The target is a carboxypeptidase regulatory-like domain-containing protein from Singulisphaera.

Target sequence: MKALVSWYDHRGFVLVSALVLVTISGCGGRDKDELPAVAAAGKVTYKGSPVSKGTMYFLPDKGRPSTGIIKDGSFTLTTYTDGDGAVAGKHQVGVLVTEEVPTKGGDFVPKYLIPEKYSQPENSGIAIDIPPAGNTNIQIDIK

Starting minibinder: QFYLLLQLVKEMAKELGTEVPEDVLDEVLKVAEKLQNSDKPETVEFKDGDRTFWIILKKISPGRFPIFIYVRN

This is the structural model for those sequences.
């Protein structure tokens, strides 16, 4: 599995590369496009405090990634249609939490409120297994 | 208007060993326009051989988009 993260800014962009070689269990790829989403939601904390806002990225071993908006420490995942959840199985998780901070030049830059490595699913060290029946009580605590 | 965004997506795809089809680049533009009025992440999918690529876009603030490109065999 390979993932690449970057930022588009109207003034330019910064290319960030995260390369992870995943041995091959996903070679039979056809059924990935047809995998159903199952209910998936939960809570996220950082150093014991609820994350007020941000974005969750759940990258599965098979099938389409899911995303969710963090609101008041809670998130609900979307894969195909709003709130439908995630494909079942193992997911690597990224948590992106930033705020804009003014610069001396009158611009804004993003500031990571949670260390950047946690925004990179392959580097975060966060893994969640979603059972076929779903899981609406996912608990993620970032130390 | 979003030509720098498409250039970034093309360069990211090149790093992952693929070229984004033109119809997929058109879809990325449509998503970028949609994101002007939405905070929800959007995902664009394309295939290259036996690999599947997902381009995930989200607007953080006006004119600022984190972009993930994710590939699987």
């Amino acid at each position: 599995m390979k993932a690449l993260v970057s930022w588009y800014d109207h003034r330019g962009f910064v290319l960030v590369s995260a390369l992870v070689l995943v041995t091959i269990s996903g070679c039979g790829g056809r059924d990935k496009d047809e995998l159903p989403a199952v209910a998936a939601a939960g809570k996220v904390t950082y150093k014991g405090s609820p994350v007020s806002k941000g974005t969750m990225y759940f990258l599965p071993d098979k099938g389409r990634p899911s995303t969710g908006i963090i609101k008041d420490g809670s998130f609900t995942l979307t894969t195909y249609t709003d709130g439908d959840g995630a494909v079942a199985g193992k997911h690597q998780v990224g948590v992106l939490v930033t705020e804009e901070v003014p610069t001396k030049g009158g611009d804004f830059v993003p500031k990571y409120l949670i260390p950047e490595k946690y925004s990179q699913p392959e580097n975060s060290g966060i893994a969640i297994d979603i059972p076929p029946a779903g899981n609406t009580n996912i608990q993620i605590d970032i130390k | 208007q979003f030509y720098l965004l498409l250039q970034l997506v093309k360069e990211m795809a090149k790093e992952l060993g693929t070229e984004v089809p033109e119809d997929v680049l058109d879809e990325v533009l449509k998503v970028a326009e949609k994101l002007q009025n939405s905070d929800k992440p959007e995902t664009v999918e394309f295939k290259d051989g036996d690999r599947t690529f997902w381009i995930i876009l989200k607007k953080i603030s006006p004119g600022r988009f984190p972009i993930f490109i994710y590939v699987r065999n």

All structures and binding effects here are computational predictions, not experimental measurements.

The first step changes Phe68 to Ile in the binder's third strand, and is expected to make little difference to binding. Both side chains rest against the target's Val5, Tyr57 and Pro121, suggesting that this hydrophobic patch does not need an aromatic ring. The starting design remains the reference, the best design so far.

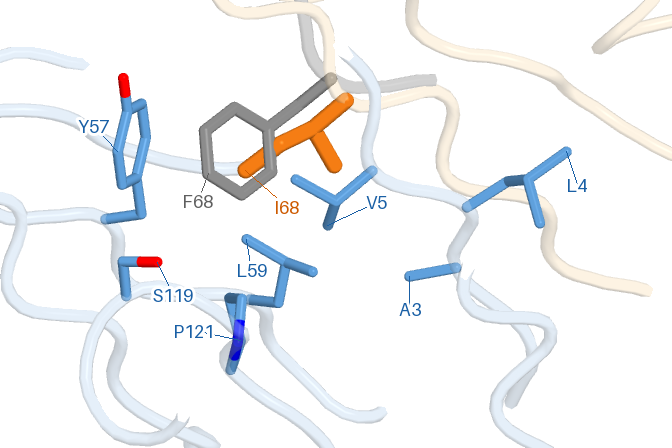
Phe68 to Ile near the target's Val5, Tyr57 and Pro121, with the old side chain gray, the new one orange and target residues blue. In every panel, a dashed line is a polar contact in that particular model; the description keeps to bonds found in a majority of the models.

Next come Leu5 to Gln and Asp39 to Trp, a pair expected to hurt. In the binder's first helix, polar Gln5 gives up the leucine's packing against target Tyr8, and binder Leu8 loses that ring too. Trp39, in a loop, only grazes target Ile69, as the aspartate did. Neither substitution is kept.

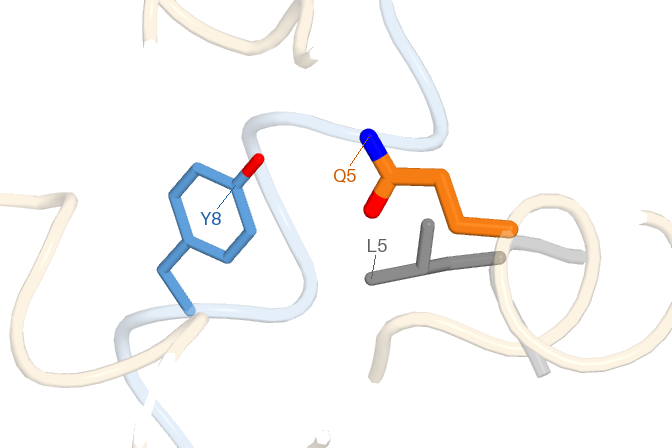
Leu5 to Gln beside target Tyr8, with the old binder laid onto the new pose.

Phe65 to Tyr, together with Phe68 to Ile, is expected to help. Ile68 again covers the same patch and was neutral alone, which points to Tyr65 or the combination. The contacts offer no clear reason: this third-strand tyrosine loses the packing and backbone pairing with target Tyr8, although binder Lys58 gains a hydrogen bond to target Thr55 and binder Ile60 reaches target Pro110. This design becomes the reference.

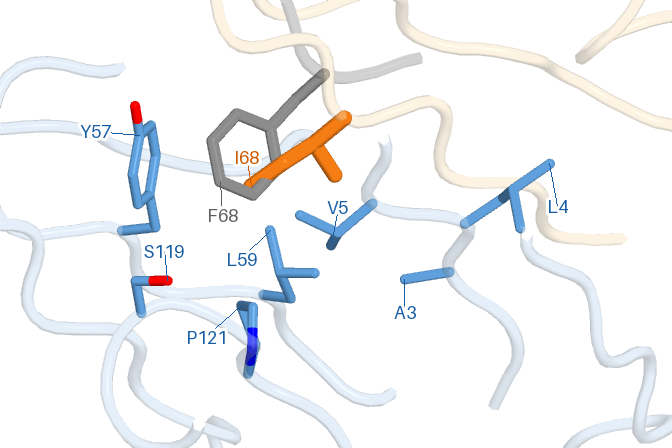
Phe68 to Ile among the target's Val5, Tyr57 and Pro121.

The following step combines Met12 to Asn, Glu15 to Tyr, Ile60 to His and Pro66 to Phe. The set is expected to hurt. In the helix, Asn12 hydrogen-bonds to target Ser6, while Tyr15 stays peripheral. On the strands, His60 trades target Pro110 for hydrogen bonds to Thr98 and Glu100, and Phe66 packs against the target's Trp7, Leu96 and Pro110. The binder shifts and loses its hold on target Thr55, perhaps offsetting those additions. The reference stands.

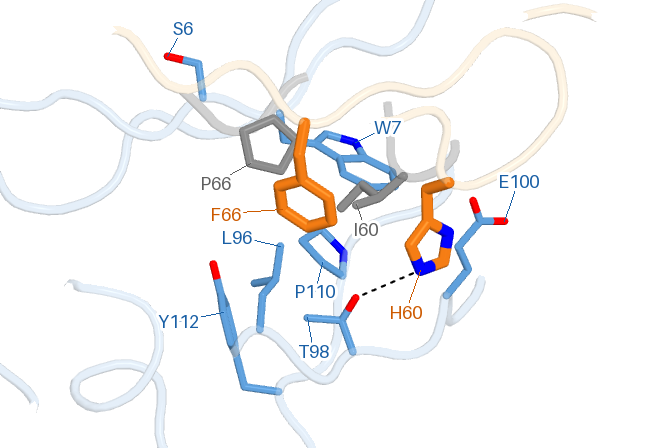
Ile60 to His and Pro66 to Phe near the target's Trp7, Leu96, Thr98, Glu100 and Pro110.

With Ser61 to His and Arg64 to Trp, predicted binding hardly moves. Despite a shifted pose, His61 preserves the hydrogen bond to target Glu100, and Trp64 keeps one to the backbone of target Phe108 while lying against Val109 and Pro110. The new residues seem to do much the same jobs, and are not carried forward.

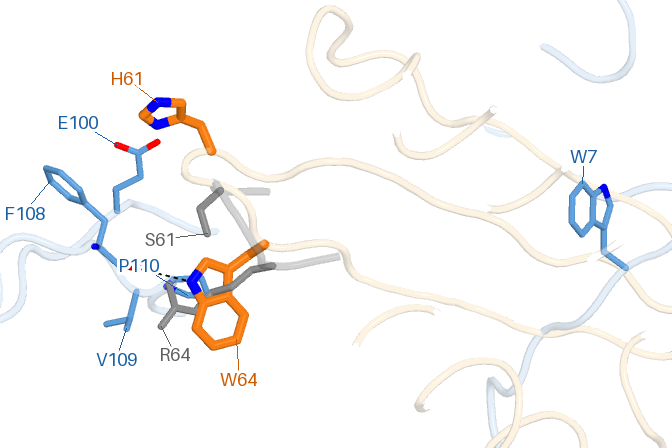
Arg64 to Trp and Ser61 to His beside the target's Glu100, Phe108, Val109 and Pro110.

Pro66 to His, on its own, is expected to help. The proline only brushed the target's Trp7 and Leu96. Histidine packs against both, reaches the target's Val5 and Tyr57, and hydrogen-bonds to that tyrosine. A ring that fills the space while offering a polar partner probably suits this site. His66 joins the reference.

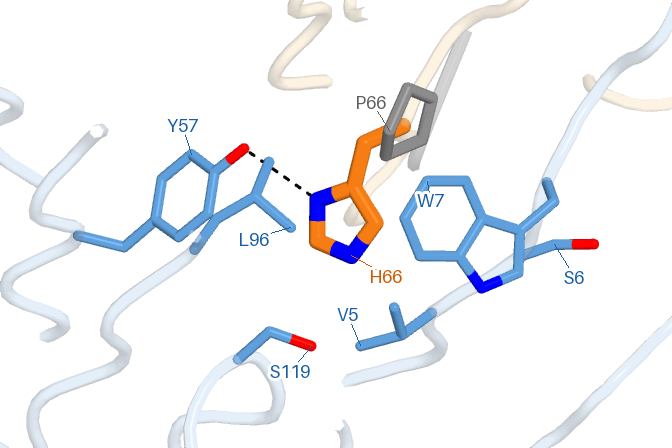
Pro66 to His among the target's Val5, Trp7, Tyr57 and Leu96.

Changing Leu5 to Met should leave binding about the same. One hydrophobic helix residue replaces another against target Tyr8, and the reference keeps its leucine.

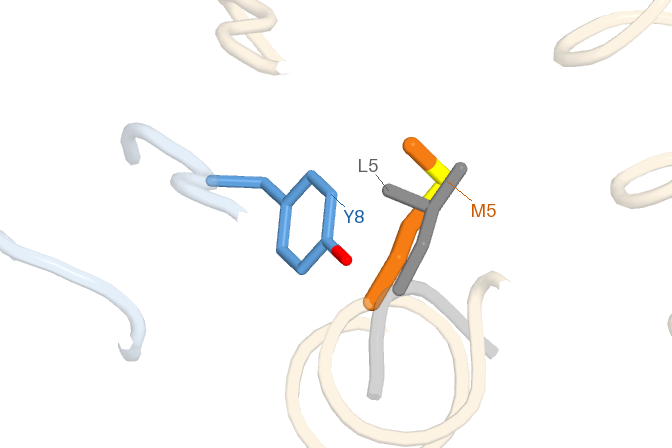
Leu5 to Met next to target Tyr8.

Glu11 to Ile and Thr43 to Asp together are expected to hurt. In the helix, Ile11 loses the glutamate's contact with target Phe13. In the first strand, Asp43 forms a salt bridge with target Arg64, but sacrifices the threonine's packing and backbone hydrogen bond to it. The charge pair apparently cannot cover these losses, and both substitutions are dropped.

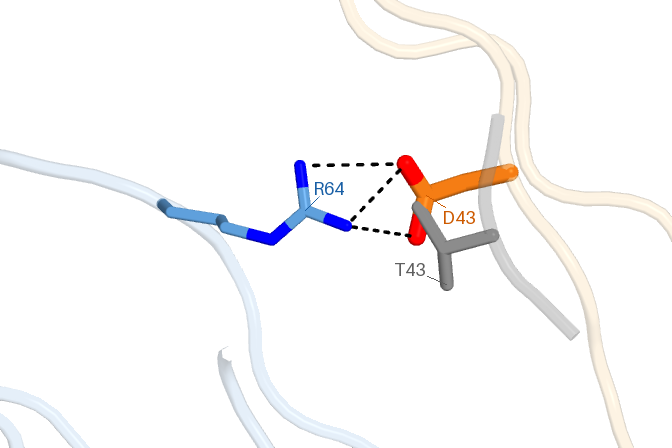
Thr43 to Asp beside target Arg64.

For Leu4 to Met, no real change in binding is expected. This helix position also leans on target Tyr8, and methionine's similar greasy chain preserves the contact. The reference is unchanged.

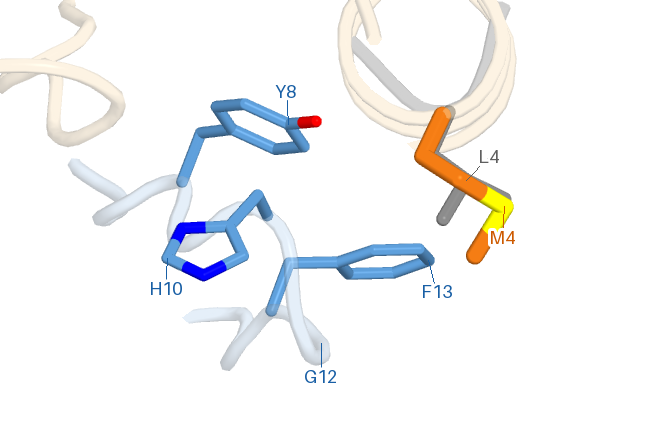
Leu4 to Met near the target's Tyr8, His10 and Phe13.

Then Gln1 to Leu, Lys40 to His, Ile60 to Phe and Arg64 to Lys arrive together, and are expected to hurt. The binder shifts, with its N-terminal Leu1 meeting target His10 and Phe60 retaining the target's Trp7 and Pro110. Mostly uncharged His40 loses a salt bridge to target Asp82. Lys64 still pairs with the target's Asp9 and Asp107, but loses Val109, Pro110 and the hydrogen bond to Phe108's backbone. Either loss could matter, and the set is discarded.

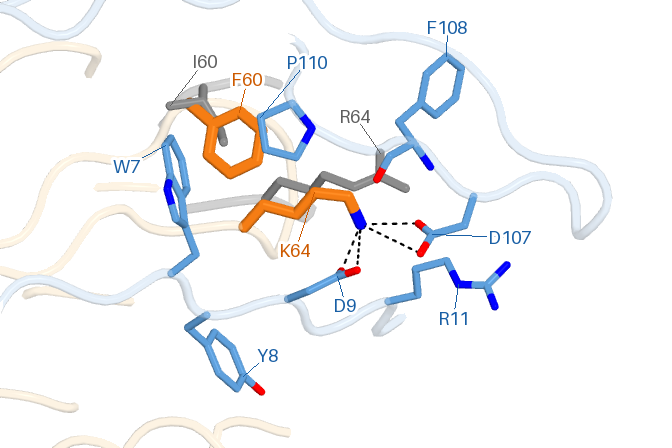
Arg64 to Lys and Ile60 to Phe near the target's Trp7, Asp9, Asp107, Phe108 and Pro110.

Ile60 to Leu, in the second strand, is expected to be roughly neutral. Leucine keeps the target's Trp7 and Pro110 and adds Leu96, while binder His66 loses Trp7. Either branched side chain seems to fit, and Ile60 stays.

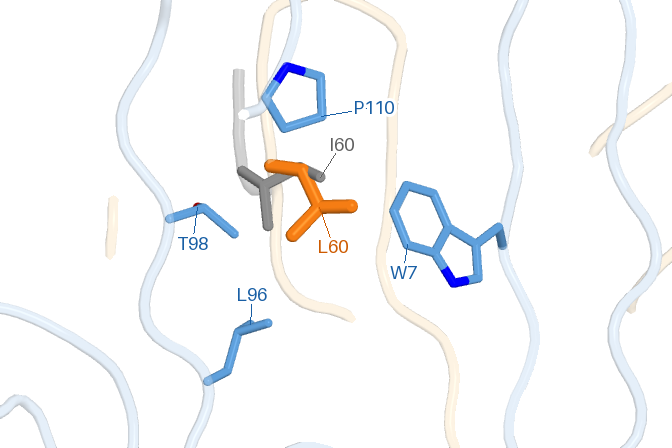
Ile60 to Leu among the target's Trp7, Leu96 and Pro110.

The next step makes Pro41 to Asn, His66 to Met, Ile67 to Leu and Ile69 to Gln, which are expected to hurt badly. Met66 still packs but no longer hydrogen-bonds to target Tyr57, and the loop residue Asn41 loses target Thr55. Leu67 and Gln69 keep their backbone pairing with the target's Ser6 and Leu4, though both lack the beta branching that favors strands. Losing the histidine is a plausible contributor, but is not isolated here. The reference holds.

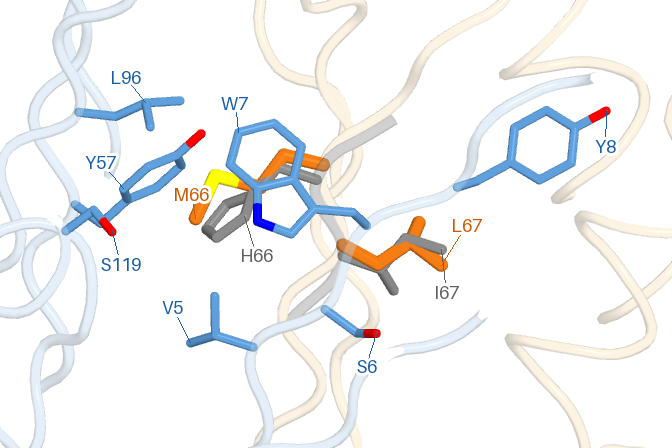
His66 to Met and Ile67 to Leu near the target's Ser6, Trp7, Tyr57 and Leu96.

Leu5 to Phe, Leu8 to Arg, Ile67 to Val and Tyr70 to Phe are expected to help as a group. The binder settles into a shifted pose, where Arg8 packs on the target's Val5 and Tyr8 and hydrogen-bonds to the latter. Phe5 has no lasting target contact, and Val67 loses the backbone pairing with target Ser6. Phe70, lacking a hydroxyl, gives up a hydrogen bond to target Pro60 but still lies against Leu59, Pro60 and Pro65. No single substitution can take the credit, and all enter the reference.

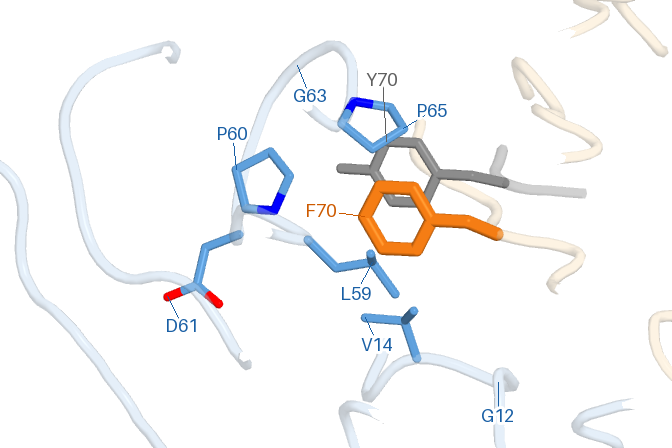
Tyr70 to Phe beside the target's Leu59, Pro60 and Pro65.

Little change is expected from Phe5 to Ile with Val71 to Met. The pose moves, but neither the helix position nor the strand position touches the target consistently, before or after. Neither substitution is adopted.

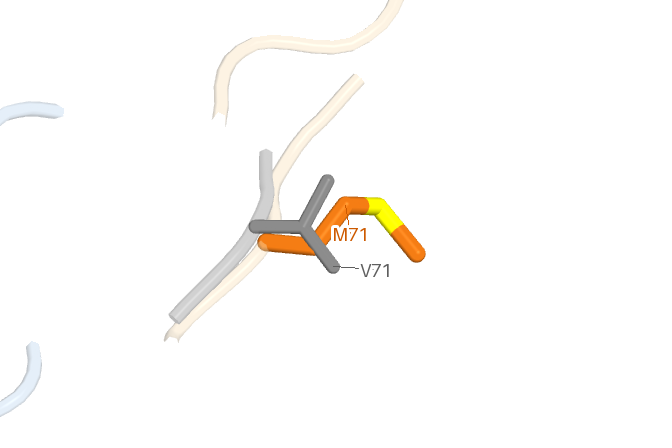
Val71 to Met, with no target residue close enough to be drawn.

Phe2 to Tyr, Trp54 to Asp, Lys58 to Asn and Arg72 to Tyr are expected to hurt severely. Binder Trp54 covered the target's Gly63, Arg64 and Pro65, whereas the small, charged Asp54 reaches only Pro65. In the shifted pose, Tyr72 takes over that loop surface but loses the arginine's hydrogen bonds to the backbone of the target's Pro60 and Asp61. Tyr2 lets go of target Met1, while Asn58 gains hydrogen bonds to the target's Thr55 and Tyr57. A disrupted grip on the loop is a likely explanation, and the reference is retained.

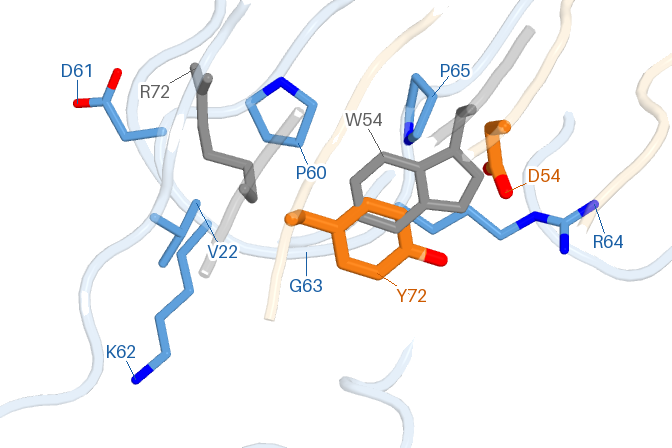
Arg72 to Tyr and Trp54 to Asp along the target loop from Pro60 to Pro65.

Another step brings Leu16 to Phe, Glu45 to Gln, Ile56 to Val and Ile68 to Leu, and is expected to hurt. The binder shifts, Phe16 in its helix reaches the target's Leu4 and Ser6, and Leu68 keeps the target's Tyr57 and Pro121. On the first two strands, neutral Gln45 reduces a salt bridge with target Arg64 to a hydrogen bond, and the shorter Val56 loses target Pro65. These losses around the same loop may explain the result, and the set is left behind.

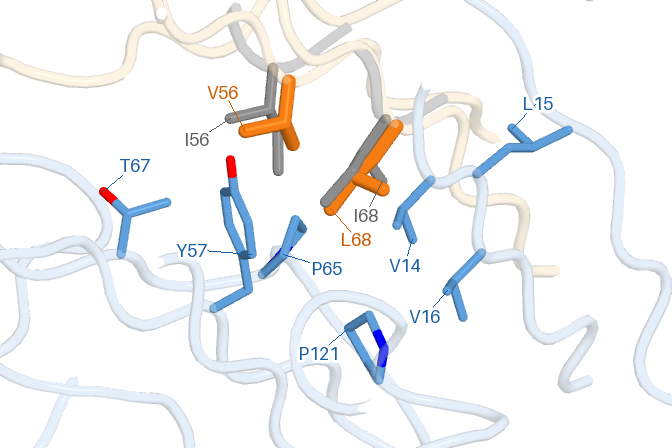
Ile68 to Leu and Ile56 to Val near the target's Tyr57, Pro65 and Pro121.

The best design overall carries Leu5 to Phe, Leu8 to Arg, Phe65 to Tyr, Pro66 to His, Ile67 to Val, Phe68 to Ile and Tyr70 to Phe. It is predicted to bind far better than the start, with a confidently modelled interface.

Final sequence: QFYLFLQRVKEMAKELGTEVPEDVLDEVLKVAEKLQNSDKPETVEFKDGDRTFWIILKKISPGRYHVIIFVRN

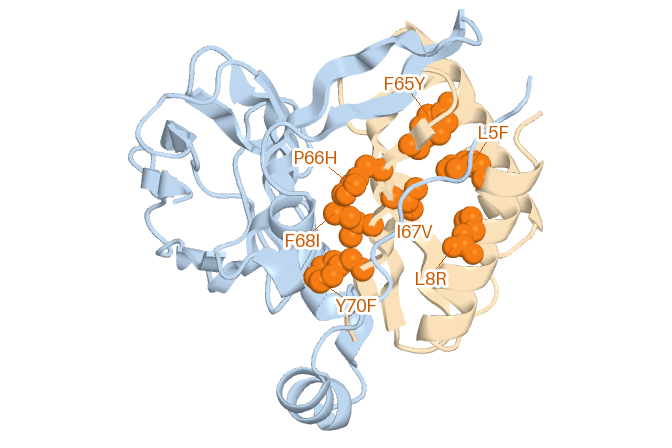
The final complex, with the target pale blue, the binder pale orange and side chains that differ from the start as orange spheres.

Against this target, the predictions favor a binder whose strands lay hydrophobic side chains around the target's Tyr57, Pro65 and Leu96. The clearest preference is histidine at binder position 66, which packs and hydrogen-bonds to target Tyr57 and, in the final model, Ser119. Around it, the models support Ile at 56, Ile or Leu at 60, Ile or Phe at 68 and an aromatic ring at 70.

The remaining preferences come from grouped substitutions and are less certain. The target loop from Pro60 to Pro65 appears to want the binder's large Trp54, with Thr43 and acidic Glu45 against target Arg64 and binder Arg72 bonding to the loop's backbone. Binder Lys40 supplies a positive charge for target Asp82, and binder Arg8 both packs and hydrogen-bonds at target Tyr8. The predictions argue against shrinking binder residues 54 and 56, removing those charges or giving up His66, even when new contacts appear elsewhere.